# Substitutions in a minibinder against a bacterial carbonic anhydrase

The starting design is a 77-residue helical minibinder set against carbonic anhydrase from a Blastocatellia bacterium.

Target sequence: MESHTLYVSKTRLKDLASEAVVVHCSDHRFQASFYEFLTEGLRLASYALQAVPGGGHFVTLEHLMPKFFSVNLQSLSFLLKRTASPRVILIGHDDCLFFKERVQFFFTEPGFNQKQVANLKKAQNALQERLPGKHIELYFADSMENGAIQYKIIRQD

Starting design: SLDLDIEEFKRTARRLLRKMKEAKENGDEEAFDKAYEEFVDESKKFLKKHPDEYSDDLLYDIMKDQPFFQKYFFPYQ

The binder meets two stretches of the target. Binder Met20, Lys24, Phe32, Tyr36, Phe68, Phe69 and Tyr72 surround the target's helical Phe105 and Phe106, while binder Glu29 and Asp33 meet target Thr108. Binder Tyr36, Phe39, Val40, Leu47, Tyr54, Leu59 and Phe73 line the target segment from Glu62 to Pro66, which is mostly loop.

All structures and binding effects described here, however plausible, are computed predictions and not measurements. Each design is made from and compared with the template, meaning the best design so far.

## 1. p.Phe73Gln

The short version for p.Phe73Gln: likely much worse binding. In the template, Phe73 of helix 4 rests against target Leu64. With glutamine, no reliable binding mode emerges, which suggests that a polar amide is a poor partner for this hydrophobic side chain.

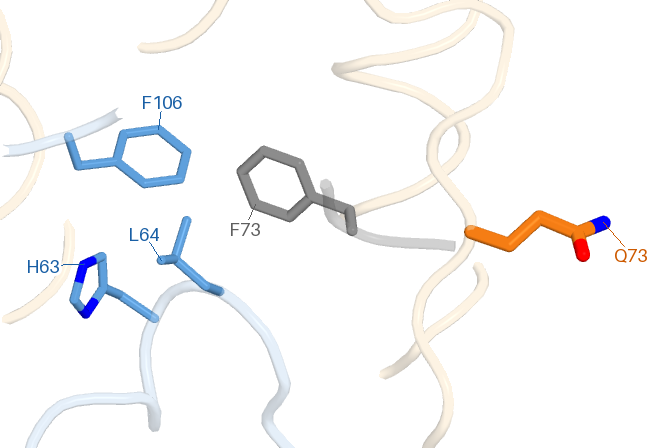
p.Phe73Gln overlaid on the template's pose near target His63, Leu64 and Phe106, with the old side chain gray, the new one orange and target residues blue. Dashes in these pictures mark polar contacts in a single prediction; the text follows the consensus of the predictions, so the two can differ.

## 2. p.Phe39Leu and p.Leu59Ile

In this binder, p.Phe39Leu with p.Leu59Ile sharply reduces predicted binding. Binder Phe39 in helix 2 contacts target His63, and binder Leu59 in helix 3 contacts target Pro66. The variant cannot be placed with confidence. Both positions stay hydrophobic, so shape may matter, but the two effects cannot be separated.

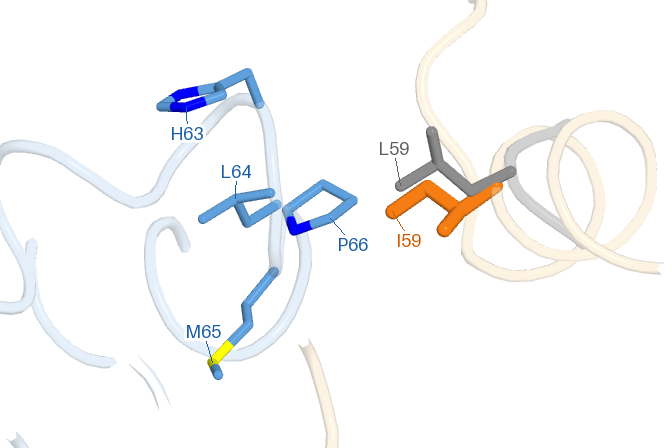
p.Leu59Ile overlaid on the template's pose, with target His63, Leu64, Met65 and Pro66.

## 3. p.Lys24Trp and p.Phe73Trp

Per the model, p.Lys24Trp with p.Phe73Trp probably lowers affinity for the target greatly. Binder Lys24 in helix 1 lies along target Phe105 and hydrogen-bonds to its backbone, while binder Phe73 covers target Leu64. The variant has no dependable pose, possibly because one or both indole rings are too bulky.

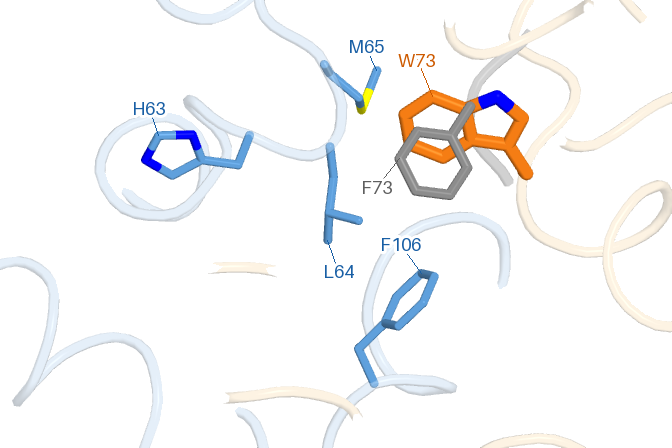
p.Phe73Trp with target His63, Leu64, Met65 and Phe106.

## 4. p.Leu47Ala

For p.Leu47Ala, the likely result is far worse binding. Binder Leu47 in helix 2 leans on target Glu62, whereas alanine makes no lasting contact. The pose shifts, and despite new contacts elsewhere, the hydrogen bonds from binder Asp33 to target Thr108 and binder Tyr36 to target His63 disappear. Leucine's bulk may help hold the binder in register.

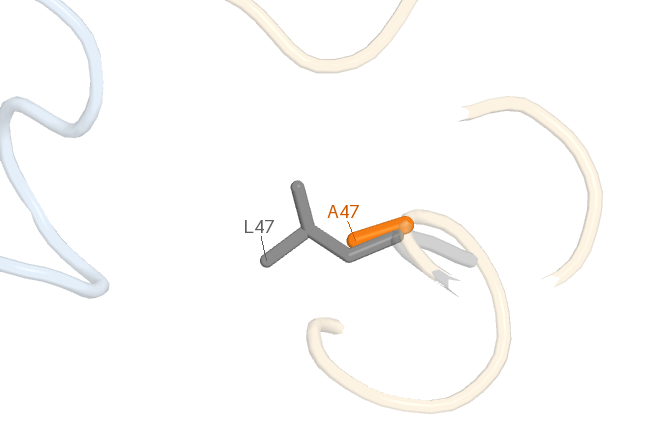
p.Leu47Ala with the old binder overlaid on the new pose and no target residue near enough to draw.

## 5. p.Phe39Asn and p.Val40Met

Together, p.Phe39Asn and p.Val40Met strongly reduce modelled binding. Both helix 2 positions originally touch target His63. The variant adopts a different pose, in which Asn39 hydrogen-bonds to the backbone of target Phe105 and touches Phe106, while Met40 spans target Phe105 to Thr108. These contacts apparently do not make up for the original arrangement.

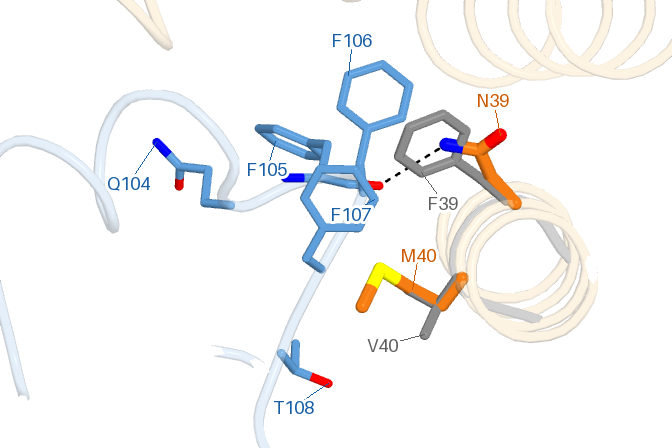
p.Val40Met and p.Phe39Asn with target Gln104 to Thr108, the old binder overlaid on the new pose.

## 6. p.Tyr54His

According to the model, p.Tyr54His probably causes a large drop in affinity. Tyr54, in a binder loop, sits against target His63 and Pro66 and hydrogen-bonds to the His63 backbone. Histidine yields no trustworthy pose. Its smaller, more polar ring may reproduce neither tyrosine's reach nor its packing.

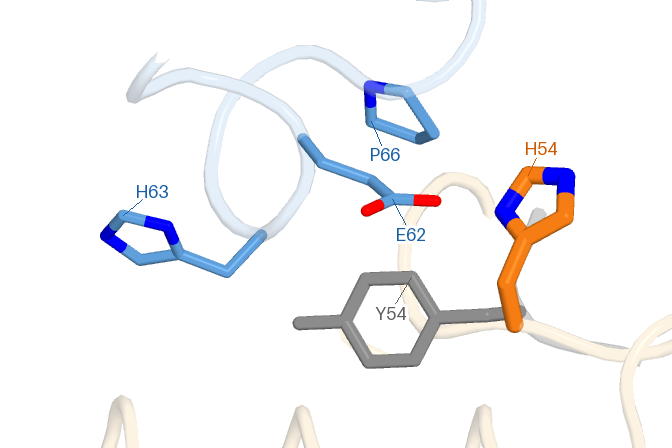
p.Tyr54His overlaid on the template's pose, with target Glu62, His63 and Pro66.

## 7. p.Glu29Lys

The short version for p.Glu29Lys: likely worse binding. Either side chain at this helix 2 position touches target Thr108. Binder Met20 loses target Phe106, although binder Phe32 gains target Thr108 and binder Asp56 gains a hydrogen bond to the backbone of target Lys67. These mixed changes do not clearly explain the cost of reversing the charge.

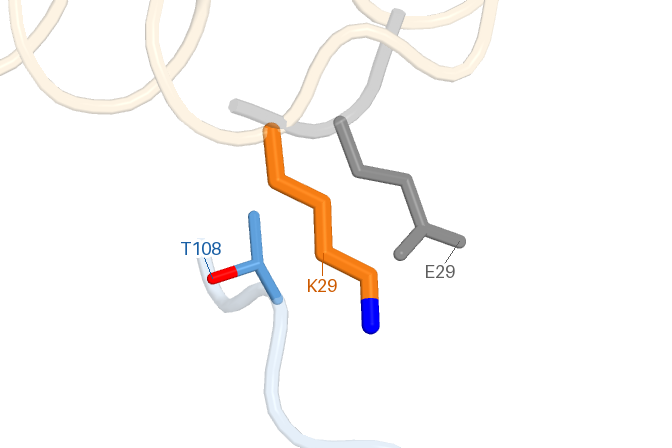
p.Glu29Lys with target Thr108.

## 8. p.Met20Ile and p.Tyr36Met

In this binder, p.Met20Ile with p.Tyr36Met reduces predicted binding. Position 20 in helix 1 trades target Phe106 for Phe105. Position 36 in helix 2 keeps target Phe106 but loses both its packing and its hydrogen bond with target His63. Tyrosine's ability to bridge the two target stretches may matter, though neither substitution is tested alone.

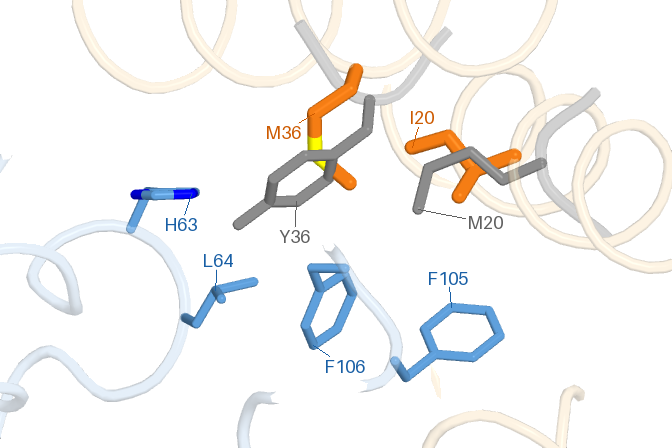
p.Tyr36Met and p.Met20Ile with target His63, Leu64, Phe105 and Phe106.

## 9. p.Phe69Tyr

Per the model, p.Phe69Tyr probably lowers affinity severely. Binder Phe69 in helix 4 meets the ring of target Phe105, and adding a hydroxyl leaves no well-supported complex. This nonpolar site may offer neither room nor a hydrogen-bond partner for that group.

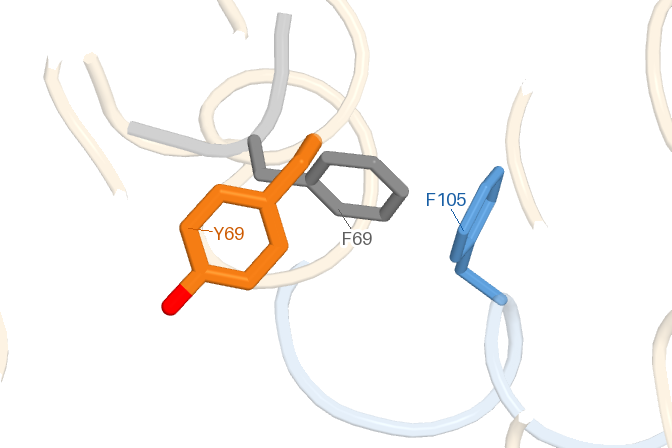
p.Phe69Tyr overlaid on the template's pose, with target Phe105.

## 10. p.Lys44Glu and p.Ser55Asn

For p.Lys44Glu with p.Ser55Asn, the likely result is better binding. Binder position 44 in helix 2 has no persistent target contact before or after, and loop position 55 only grazes target Pro66 in both cases. The contacts do not explain the gain or assign it to either substitution. Both are carried forward in the new template.

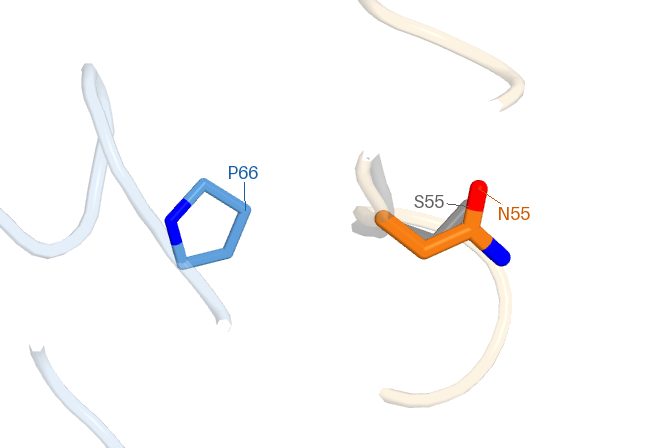
p.Ser55Asn with target Pro66.

## 11. p.Tyr54Phe

In this template, p.Tyr54Phe reduces modelled binding. The ring still meets target His63 and Pro66, but the hydrogen bond to the His63 backbone is gone, and binder Phe39 also leaves His63. Taken with the histidine variant, this suggests that the six-membered ring supports the pose and the hydroxyl adds to it.

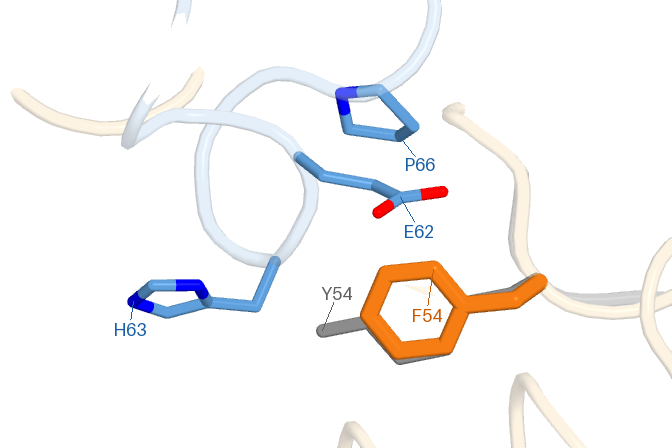
p.Tyr54Phe with target Glu62, His63 and Pro66.

## 12. p.Tyr72Arg

The model indicates that p.Tyr72Arg probably lowers affinity. Binder Tyr72 in helix 4 contacts target Arg102, Phe105 and Phe106, whereas arginine makes only a backbone hydrogen bond with target Arg102. Binder Asp33 loses target Thr108, binder Tyr36 loses its hydrogen bond to target His63, and binder Glu44 approaches the like-charged target Glu62. In this template, these changes seem to outweigh modest packing gains along the target loop.

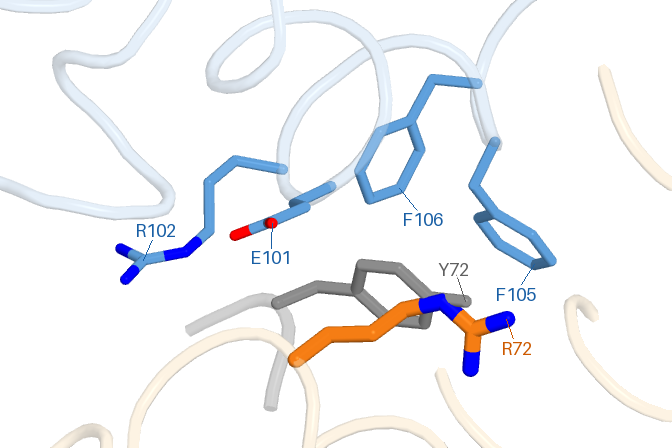
p.Tyr72Arg with target Glu101, Arg102, Phe105 and Phe106.

## 13. p.Asn55Ile

The short version for p.Asn55Ile: likely much worse binding. Binder Asn55 merely brushes target Pro66, yet isoleucine leaves the pose uncertain. So slight a contact does not explain the effect. The binder loop may accommodate small polar residues, such as serine and asparagine, better than a branched hydrophobic one.

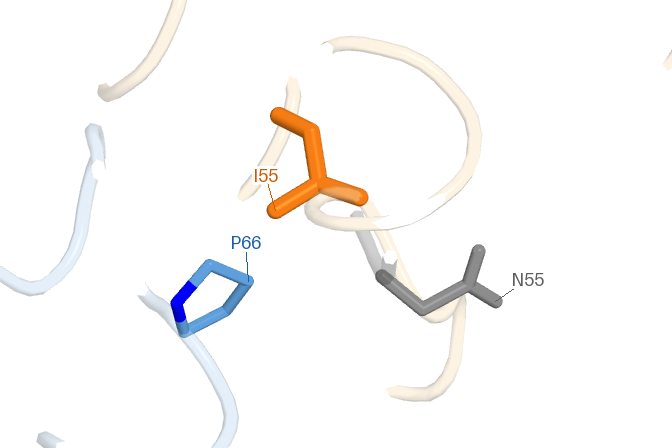
p.Asn55Ile overlaid on the template's pose, with target Pro66.

## 14. p.Lys24Arg and p.Phe32Tyr

Combining p.Lys24Arg and p.Phe32Tyr reduces predicted binding. Binder Arg24 keeps the hydrogen bond to the backbone of target Phe105 but no longer packs against that residue. Binder position 32 in helix 2 exchanges target Phe105 for Thr108 while keeping Phe106. Thinner coverage of Phe105 is a plausible cause, and either substitution could contribute.

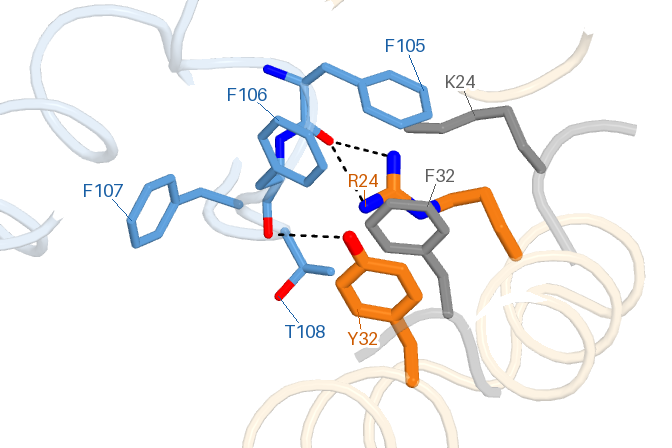
p.Phe32Tyr and p.Lys24Arg with target Phe105, Phe106, Phe107 and Thr108.

## 15. p.Lys24Leu and p.Glu29Met

Per the model, p.Lys24Leu with p.Glu29Met probably lowers affinity. Binder Leu24 still touches target Phe105, but its side chain cannot hydrogen-bond to that residue's backbone. Binder Met29 contacts target Thr108 as glutamate does. The missing bond may account for the loss, although an effect of position 29 cannot be excluded.

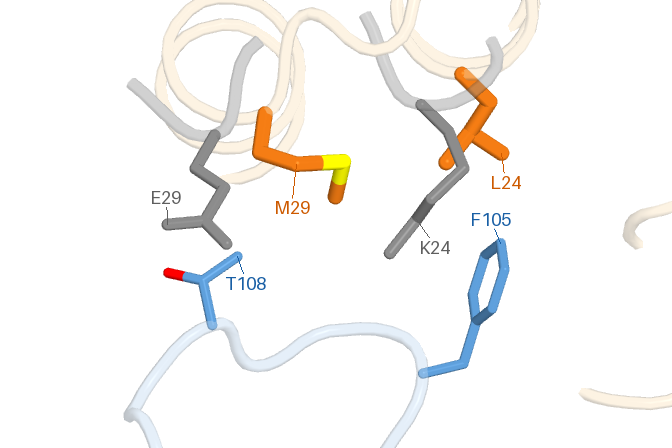
p.Lys24Leu and p.Glu29Met with target Phe105 and Thr108.

## 16. p.Asp56Phe

For p.Asp56Phe, the likely result is far worse binding. Binder Asp56 in helix 3 makes only glancing contact with target Pro66 and Lys67, and the variant has no convincing placement. Phenylalanine may crowd this edge or remove a useful negative charge near the lysine, but the contacts do not settle this.

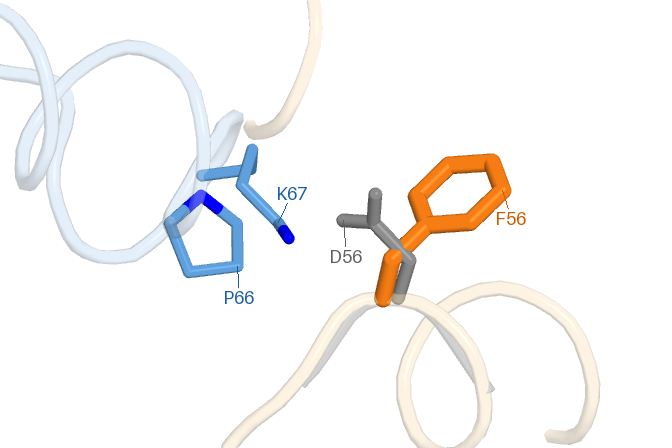
p.Asp56Phe overlaid on the template's pose, with target Pro66 and Lys67.

## 17. p.Tyr72Ser

In this binder, p.Tyr72Ser greatly reduces modelled binding. Serine replaces the ring that contacts target Arg102, Phe105 and Phe106, and no reliable pose remains. Arginine also gives up that packing yet retains a pose, so the position may need a sizeable side chain more than an aromatic one.

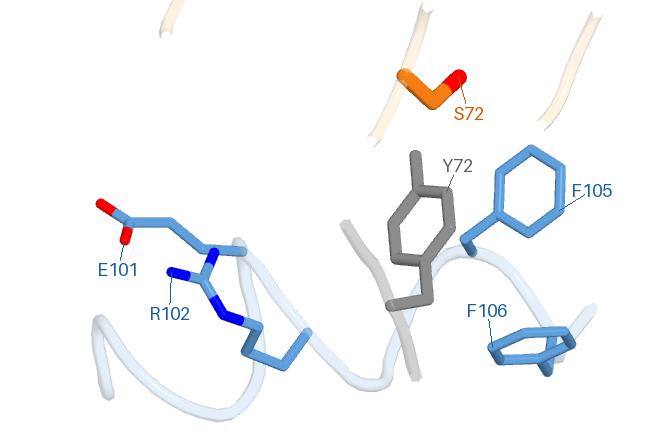
p.Tyr72Ser overlaid on the template's pose, with target Glu101, Arg102, Phe105 and Phe106.

## 18. p.Phe32Met and p.Val40Ile

According to the model, p.Phe32Met with p.Val40Ile probably boosts affinity. Binder Met32 keeps target Phe105 and Phe106 and adds Thr108, while binder Ile40 stays on target His63. Binder Lys24 gains a hydrogen bond to the backbone of target Phe107. At His63, binder Ser43 makes contact as Phe39 withdraws and Tyr36 loses its hydrogen bond, and binder Glu44 nears target Glu62.

Flexible methionine and the larger isoleucine may fit these surfaces more closely, but neither can be credited alone. Both enter the template.

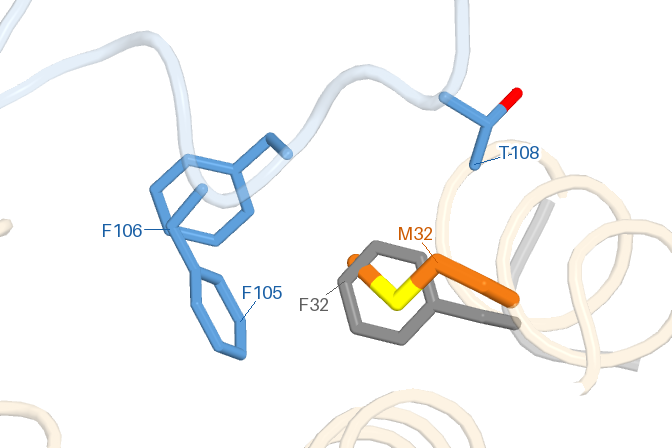
p.Phe32Met with target Phe105, Phe106 and Thr108.

## 19. p.Tyr72Arg

The short version for p.Tyr72Arg on the updated template: likely better binding. Tyrosine's packing against target Glu101, Arg102, Phe105 and Phe106 gives way to a backbone hydrogen bond with target Arg102. Binder Met20 gains target Phe105, and binder Phe39 and Leu59 gain target Leu64. Binder Lys71 loses its backbone hydrogen bond with target Arg102, and binder Pro75 leaves target Met65.

Unlike in design 12, the Asp33 bond to target Thr108 survives, and the Tyr36 bond to target His63 is already absent. The Met32 and Ile40 background thus appears to let the interface repack at less cost. The substitution is kept.

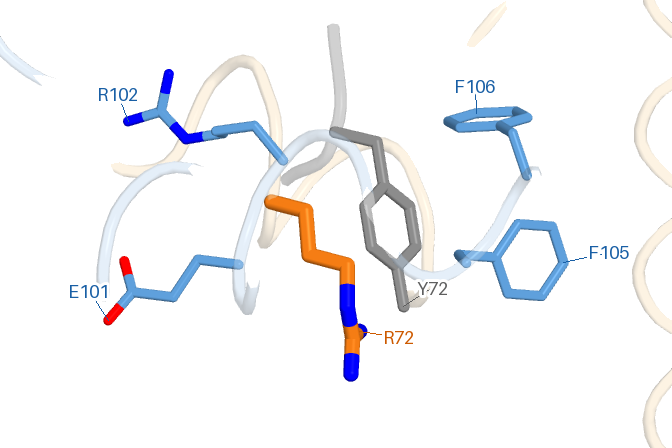
p.Tyr72Arg with target Glu101, Arg102, Phe105 and Phe106.

## The best design and what the target favors

Design 19 is the best overall, with a confidently modelled interface and far better predicted binding than the starting design. It carries p.Phe32Met, p.Val40Ile, p.Lys44Glu, p.Ser55Asn and p.Tyr72Arg.

Final design: SLDLDIEEFKRTARRLLRKMKEAKENGDEEAMDKAYEEFIDESEKFLKKHPDEYNDDLLYDIMKDQPFFQKRFFPYQ

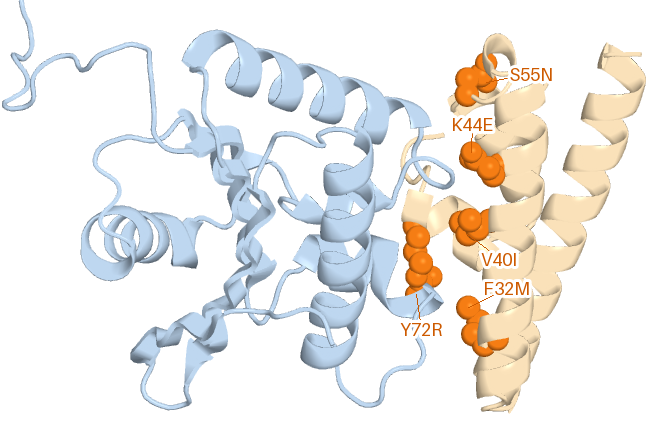
The whole final complex, with the target pale blue, the binder pale orange and side chains that differ from the start as orange spheres.

The predictions favor a largely hydrophobic enclosure for target Phe105 and Phe106, built from binder Met20, Met32, Tyr36, Phe68, Phe69 and Phe73. At its rim, binder Lys24 combines packing with hydrogen bonds to the target backbone, and binder Glu29 and Asp33 meet target Thr108.

Along target Glu62 to Pro66, they favor nonpolar side chains of well-matched shape: binder Phe39, Ile40, Leu47, Leu59 and Phe73. Binder Tyr54 is best left with both its ring and its hydroxyl. Binder Glu44 ends up hydrogen-bonded to target His63, despite the like charge of target Glu62 nearby.

They disfavor added polarity at binder positions 69 and 73, small side chains at 47 and 72, lysine at 29, and large hydrophobic residues at 55 and 56. Arginine at 72 is favored only once Met32 and Ile40 are present, so a substitution is best judged in the template that will carry it.